Target, sporulation protein SsgA: MHALTTPITMRLITGERHTRDLDVAWSYRPDDPCVISLDFRGSGSDAVWELSRDLLAAGVRTPAGEGDVHVSPFDGTRTLIALGGVEGVALLAVRTEELDRFLAATDELVPAGSEHSRIDWDHDLARLLAG

Starting binder, a nanobody: QVQLQESGGGLVQAGGSLRLSCAASGRTFSIRIVGWFRQAPGKEREFVAAVQWFGGTTYYADSVKGRFTISRDNAKNTVFLQMNSLKPEDTAVYYCAGVARRYYGPPGGSDTYWGKGTQVTVSS

Predicted structure:
């Protein structure tokens, strides 16, 4: 199954009244069905972040967080994603409409709740036994 | 990061039962499979049982099949090993281990995580 990749503009909040728009490649692979990748390398960073699809979906509606990632409604039209790294927290706003559209496209490929049908469990078992 | 912590070990008479627990914390959404291994003194670590984190399919070593049952409670991020009809040869340190999807590193990778172990002693 082919990966879904879409460029989405995100707004990096760098300070009070200071922002910078970033072109971020959002990707989803049906063979890694719980994960959404955000590729910042086209915006002068060397970072790729991998986020829970379920966390993103939850955070659009009400604040949600796990580990270094927090997602919440920001205003009536944008969703805030906070990414905690070694050098601090990156605060990124994205249009909720674009995020919802991407999530809907991922749901068409692998419906929420059916992710286990796409995971290569034989690979995971072999990894466990080798370890 | 995923952390695994075992509990429920102890001393039990042959023929008895124990239930081990493995509590997962941290980035639990990344977990793919969790299992149990055991190591008796002077022996190599051996596979006991495993369960898919989401799909529920279970796997067992021949030596424990029919006596041990592995299960998972999604709401509590916990895997259980029910051990029945215990024999002295089941005496070992039991380790919980899991394979999880890697984040904050090379994309597409997986890592194996281990608990610290819990002692099970079966007396005759």
């Amino acid at each position: 199954m082919h990966a879904l990749t879409t460029p989405i503009t995100m707004r990096l909040i760098t300070g009070e009244r200071h922002t910078r728009d970033l072109d971020v490649a959002w990707s989803y692979r049906p063979d890694d069905p719980c994960v959404i990748s955000l590729d910042f390398r086209g915006s002068g960073s060397d970072a790729v972040w991998e986020l829970s699809r379920d966390l993103l979906a939850a955070g659009v509606r009400t604040p949600a967080g796990e580990g270094d990632v927090h997602v919440s409604p920001f205003d009536g039209t944008r969703t805030l994603i906070a990414l905690g790294g070694v050098e601090g927290v990156a605060l990124l706003a994205v249009r909720t409409e674009e995020l919802d559209r991407f999530l809907a496209a991922t749901d068409e490929l692998v419906p929420a709740g059916s992710e286990h049908s796409r995971i290569d469990w034989d690979h995971d078992l072999a990894r466990l036994l080798a370890g | 990061q995923v952390q695994l912590q075992e509990s429920g070990g102890g001393l039990v008479q042959a023929g008895g039962s124990l239930r081990l627990s493995c509590a997962a914390s941290g980035r639990t959404f990344s977990i793919r499979i969790v299992g149990w291994f055991r190591q008796a003194p002077g022996k190599e670590r051996e596979f006991v049982a495993a369960v898919q984190w989401f799909g529920g399919t279970t796997y067992y070593a021949d030596s424990v099949k029919g006596r041990f049952t592995i299960s998972r409670d999604n709401a509590k991020n916990t895997v259980f090993l029910q051990m029945n009809s215990l024999k002295p040869e089941d005496t070992a340190v039991y380790y919980c281990a899991g394979v999880a999807r890697r984040y904050y590193g090379p994309p597409g990778g997986s890592d194996t995580y281990w608990g610290k172990g819990t002692q099970v002693t079966v007396s005759s």

The site spans the target's helical residues H116, W121 and D124 to L129, a strand from V48 to S52, and nearby D32, C34, V35 and I119. All structures and binding effects here are computed estimates that only experiments could confirm. Numbering is sequential along each chain, not by an antibody scheme. Mutations are always in the binder, and each trial modifies, and is compared with, the best design so far.

## Trial 1

The starting binder has no reliable pose, so its contacts are unknown. Should we worry about A97→F + D111→Y in CDR3?

Result: Yes, binding is predicted to worsen. The pose stays unresolved, leaving no contacts to explain why.

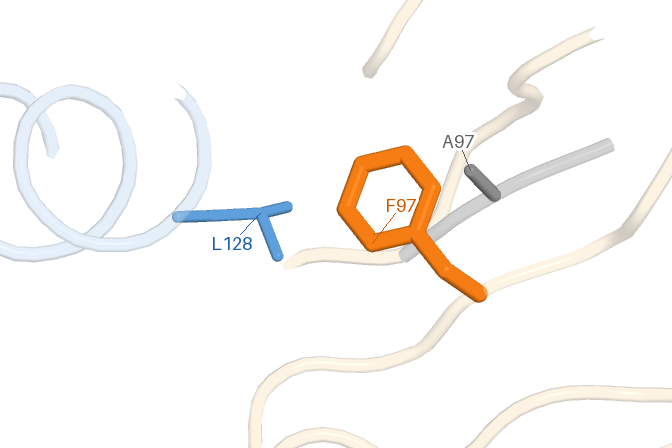
A97→F near target L128, with the old side chain gray, the new one orange and target residues blue. Throughout, dashed lines are the polar contacts of just the one model drawn; some don't hold up in repeat predictions, and the text doesn't count them.

## Trial 2

What consequence does Y103→V + Y104→G, also in CDR3, have for this unplaced binder?

Result: Predicted binding becomes far stronger, and both mutations are kept. A pose emerges: V103 grazes target V35, E50, L51 and S52, while G104 hydrogen-bonds backbone to backbone with target E50. Shedding two bulky rings may let the loop reach the strand, though neither change is isolated.

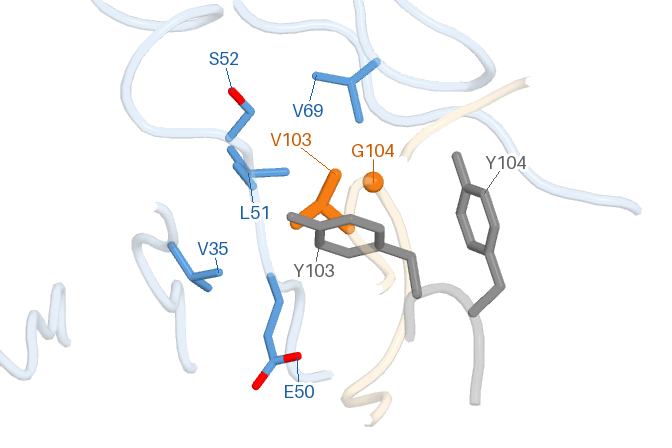
Y103→V + Y104→G by target V35, E50, L51 and S52, with the old binder overlaid on the new pose.

## Trial 3

Y59 in CDR2 rests on target L125. R101 in CDR3 forms salt bridges with target D32 and E50 and contacts V35. Would Y59→V + R101→H make a stronger or weaker binder?

Result: Far weaker, by prediction, with no dependable pose. Valine may fall short of the leucine, and mostly neutral histidine is a poor substitute between two acids.

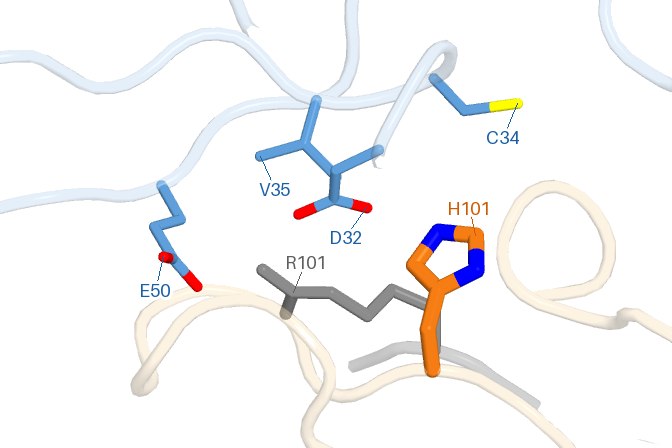
R101→H by target D32, V35 and E50, overlaid on the earlier pose.

## Trial 4

I33 in CDR1 lies against target D124, L125 and L128, and V99 in CDR3 against target R127 and L128. How does the binder compare after I33→N + V99→R?

Result: It is predicted to bind far worse, and its placement becomes uncertain. Both mutations bring polar groups to a leucine patch, and the arginine may also repel target R127.

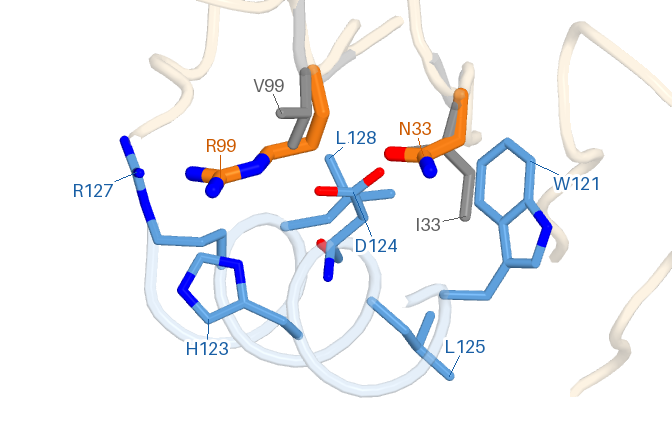
I33→N + V99→R by target D124, L125, R127 and L128, overlaid on the earlier pose.

## Trial 5

G104 and G105 in CDR3 both pair their backbones with that of target E50. Does G104→F + G105→K give the target a stronger partner?

Result: No, a much weaker one is expected, without a settled pose. The pairing may need glycine's small size or flexibility.

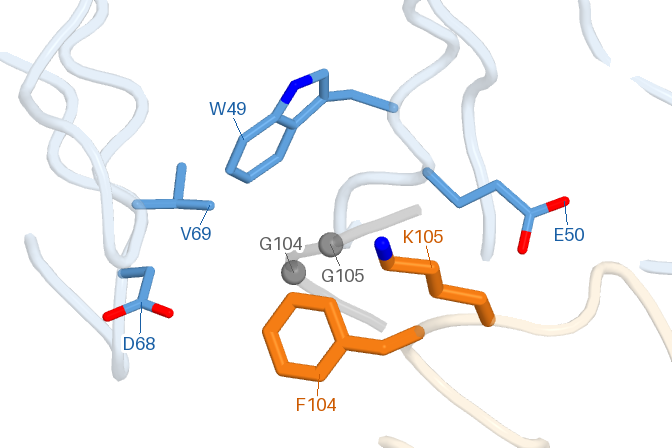
G104→F + G105→K by target W49, E50 and D68, overlaid on the earlier pose.

## Trial 6

R101 bridges target D32 and E50, and G105 bonds to that glutamate's backbone. Is R101→K + G105→Y cause for concern?

Result: Yes, modelled binding drops sharply and the pose is lost. Lysine keeps the charge but lacks arginine's broad hydrogen-bonding head, while tyrosine may crowd the strand.

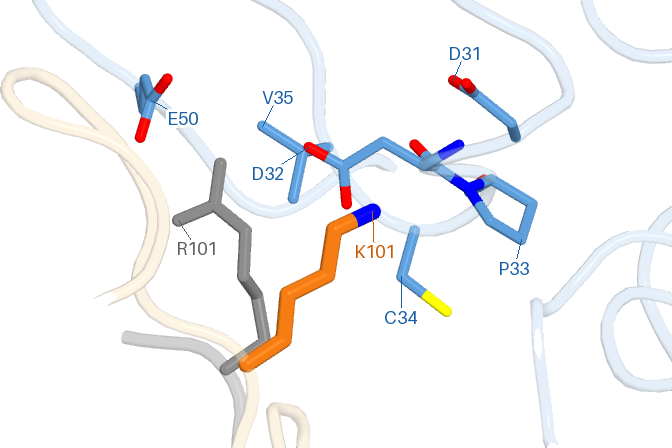
R101→K by target D32, V35 and E50, overlaid on the earlier pose.

## Trial 7

What does R101→K + G105→R do at those same two contacts?

Result: Predicted binding becomes far weaker, again with no clear pose. Extra positive charge brings no rescue, but the paired mutations leave the responsibility of each position open.

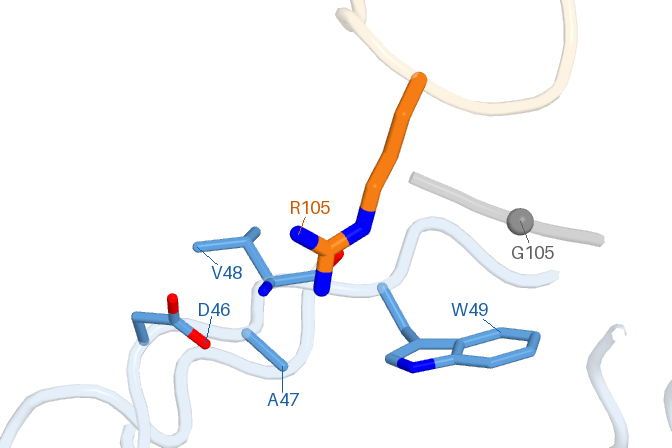
G105→R by target D46, V48 and W49, overlaid on the earlier pose.

## Trial 8

In CDR1, T28 has no lasting contact, while R32 forms salt bridges with target D32 and D124 and lies against I119 and W121. Would T28→Q + R32→Y bind more strongly or more weakly?

Result: More weakly, in the model. Q28 brushes target E66, Y32 still meets target I119 and W121, and binder F54 gains target C34. Both salt bridges vanish, the likeliest cost.

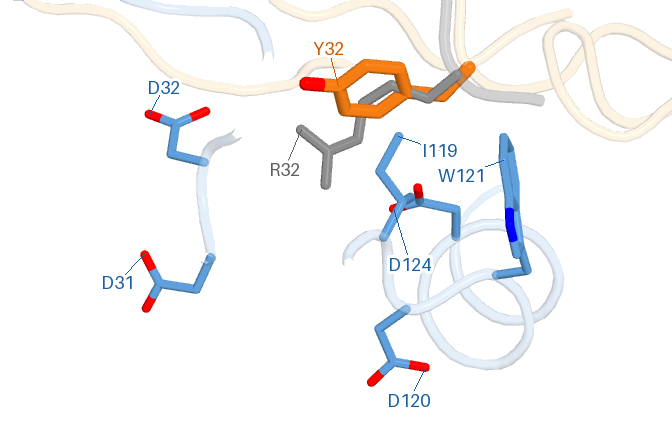
R32→Y by target D32, I119, W121 and D124.

## Trial 9

S30 in CDR1 makes no consistent contact. How does the binder compare following S30→H?

Result: It is predicted to bind comparably, and the mutation is set aside. H30 reaches target S52 and binder T28 meets target G67. These gains may be offset, as binder R32 loses its bridge to target D32 and binder Q52 its hydrogen bond to target W121.

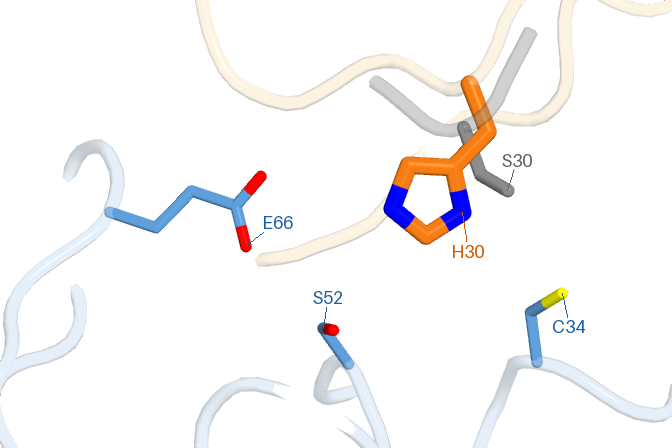
S30→H by target C34, S52 and E66.

## Trial 10

P106 in CDR3 only skims target V48 and E50. Does P106→V make a stronger partner?

Result: No, a far weaker one is predicted, with no trustworthy pose. Such light contact cannot explain this; proline's rigid ring may instead shape the loop for strand pairing.

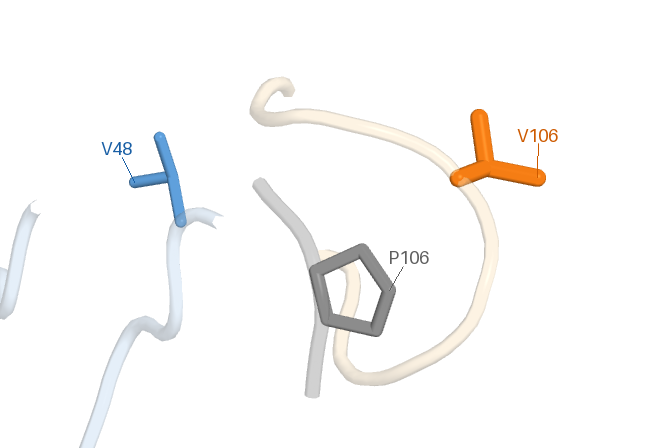
P106→V by target V48, overlaid on the earlier pose.

## Trial 11

S30 lacks a regular partner, and S110 in CDR3 makes a backbone hydrogen bond with target R127. Should we worry about S30→H + S110→T?

Result: No, the pair should enhance binding, and both are carried forward. H30 contacts target C34 and S52, and T110 keeps the bond while also nestling against target R127. Binder Q52 loses its hydrogen bond to target W121. Since S30→H alone changed little, threonine's extra methyl probably helps, by itself or together with the histidine.

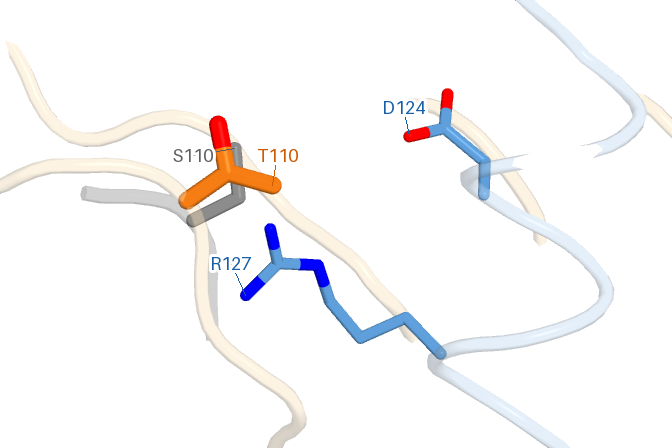
S110→T by target D124 and R127.

## Trial 12

G108 in CDR3 makes a backbone hydrogen bond with target E50. What consequence does G108→A have?

Result: Essentially none for predicted binding, so glycine stays. The bond survives, suggesting that a methyl fits here but adds nothing.

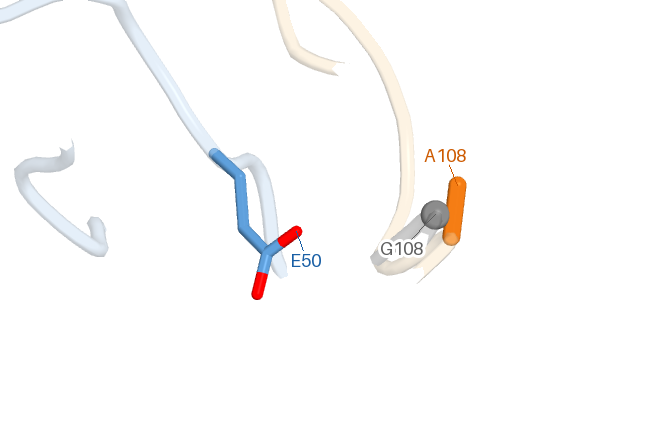
G108→A by target E50.

## Trial 13

I33 and V99 cover target D124, L125, R127 and L128 between them. Would I33→R + V99→M give a stronger or weaker binder?

Result: Much weaker, as computed, with no firm pose. Despite nearby target D124, arginine probably suits the leucines poorly, and methionine may fit less well than compact valine.

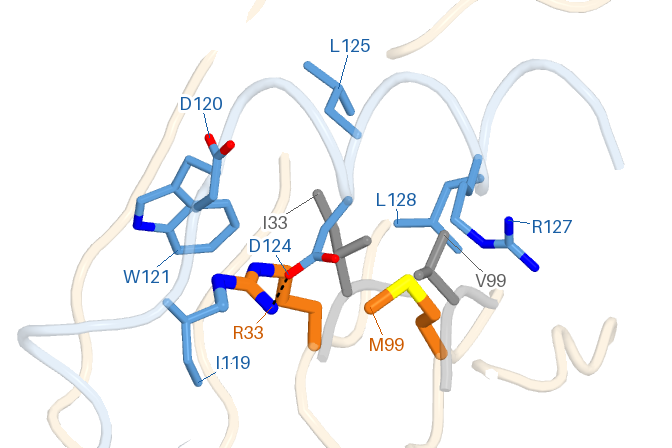
I33→R + V99→M by target D124, L125, R127 and L128.

## Trial 14

In CDR1, R27 grazes target G65 and G67, while R32 bridges target D32 and D124 and contacts I119. How does R27→D + R32→H compare?

Result: It is expected to bind worse. D27 finds no partner, and binder V103 settles against target V35. H32 keeps the packing and hydrogen-bonds to target D124, but both salt bridges go, again suggesting that charge matters here.

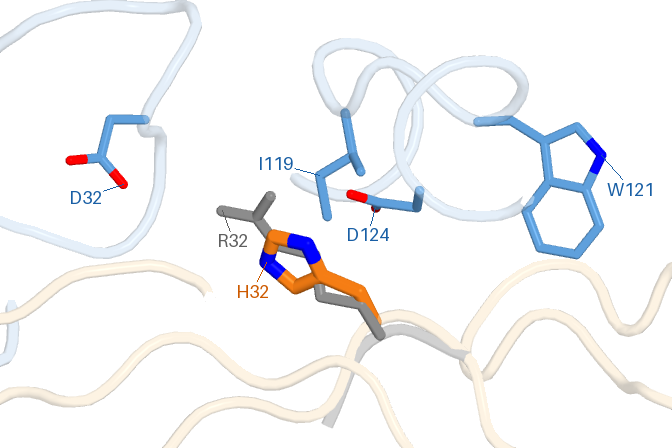
R32→H by target D32, I119, W121 and D124.

## Trial 15

G98 in CDR3 just reaches target L128. Does G98→I give the target a stronger partner?

Result: No, an equivalent one is predicted, and it is not adopted. Isoleucine's contact is equally faint. Binder R27 gains a salt bridge with target D68, and binder T28 a hydrogen bond to the backbone of target G67, without evident benefit.

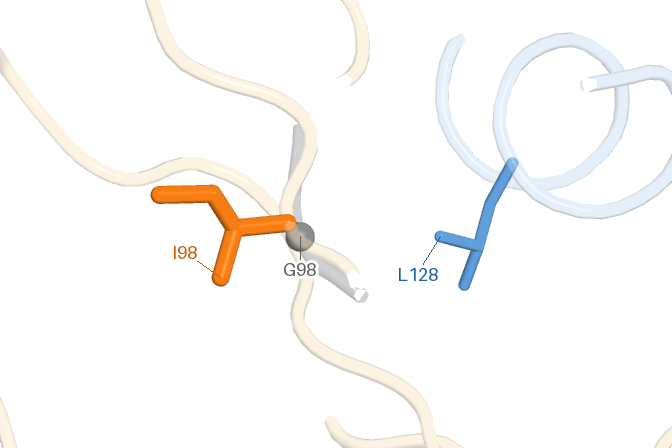
G98→I by target L128.

## Trial 16

V99 sits against target R127 and L128. Is V99→E a worry?

Result: Yes, binding is predicted to worsen. E99 forms a salt bridge with target R127 but gives up L128, and binder R32 loses its bridge to target D32. The new charge pair apparently cannot repay those losses.

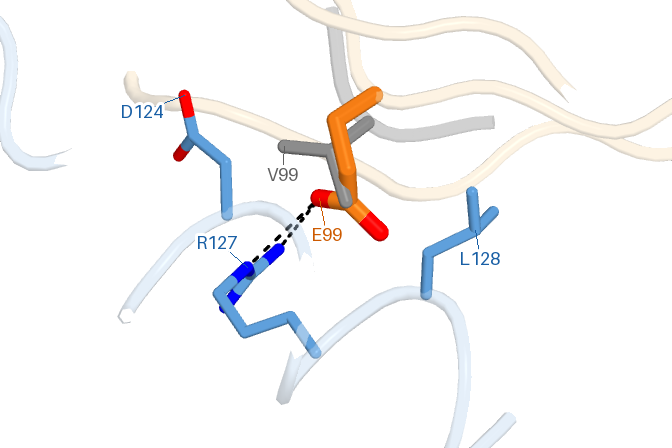
V99→E by target D124, R127 and L128.

## Trial 17

G56 in CDR2 has no persistent contact with the target. What does G56→D do?

Result: Predicted binding becomes stronger, and the mutation is kept. D56 also stays clear of the target, but binder F54 now lies against target I119 and W121. The effect may be indirect, through the loop's shape.

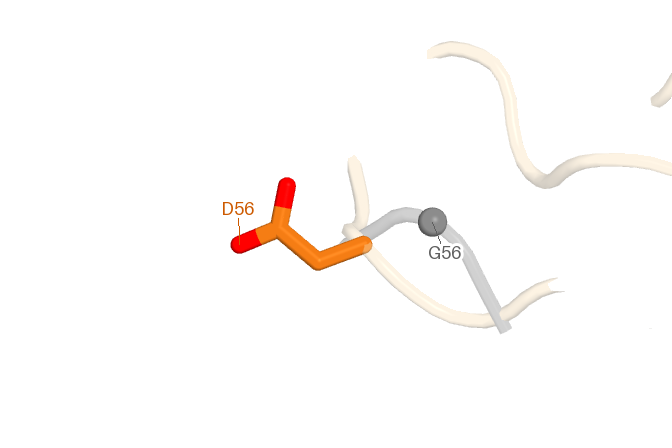
G56→D, with no target residue close enough to be drawn.

## Trial 18

Q52 in CDR2 rests against target W121. Would Q52→Y make a stronger or weaker binder?

Result: Weaker, by prediction. Tyrosine keeps that contact, but binder H30 loses target S52 and binder F54 loses target I119. The larger ring may displace the surrounding loops.

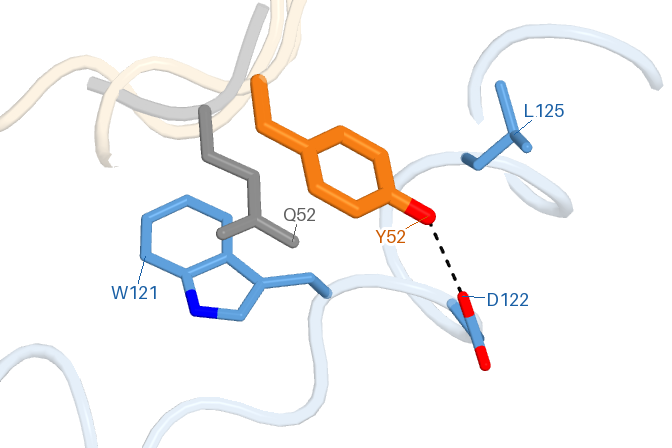
Q52→Y by target W121, D122 and L125.

## What the target wants

The best design overall carries S30→H + G56→D + Y103→V + Y104→G + S110→T: QVQLQESGGGLVQAGGSLRLSCAASGRTFHIRIVGWFRQAPGKEREFVAAVQWFGDTTYYADSVKGRFTISRDNAKNTVFLQMNSLKPEDTAVYYCAGVARRVGGPPGGTDTYWGKGTQVTVSS

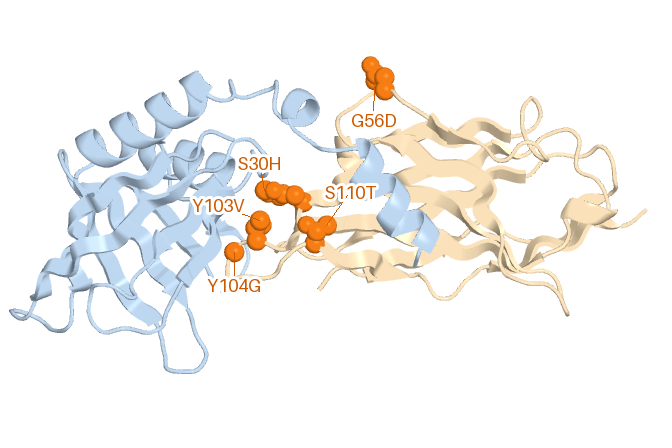
The final complex, with the target pale blue, the binder pale orange and side chains that differ from the start as orange spheres.

Its predicted binding is far better than the start's, though the modelled interface is only moderately certain.

Along the target's strand, the predictions favor a slim CDR3. Binder G104, G105 and G108 hydrogen-bond through their backbones with target E50, P107 packs alongside, and P106 appears to hold the shape. Avoid bulk at 104 and 105, though alanine is tolerated at 108.

On the helix, they favor hydrophobic cover: binder I33, V99 and Y59 over target L125 and L128, framework F37 and F47 at target L129, and F54 against target H116, I119 and W121. Every variant placing a polar or charged residue at 33 or 99 fares worse.

For the target's acids, they favor binder R32 bridging D32 and D124, and binder R101 bridging D32 and E50, although these arginines were only replaced alongside other mutations. Around this core, they favor H30 together with T110, aspartate at 56, and glutamine over tyrosine at 52.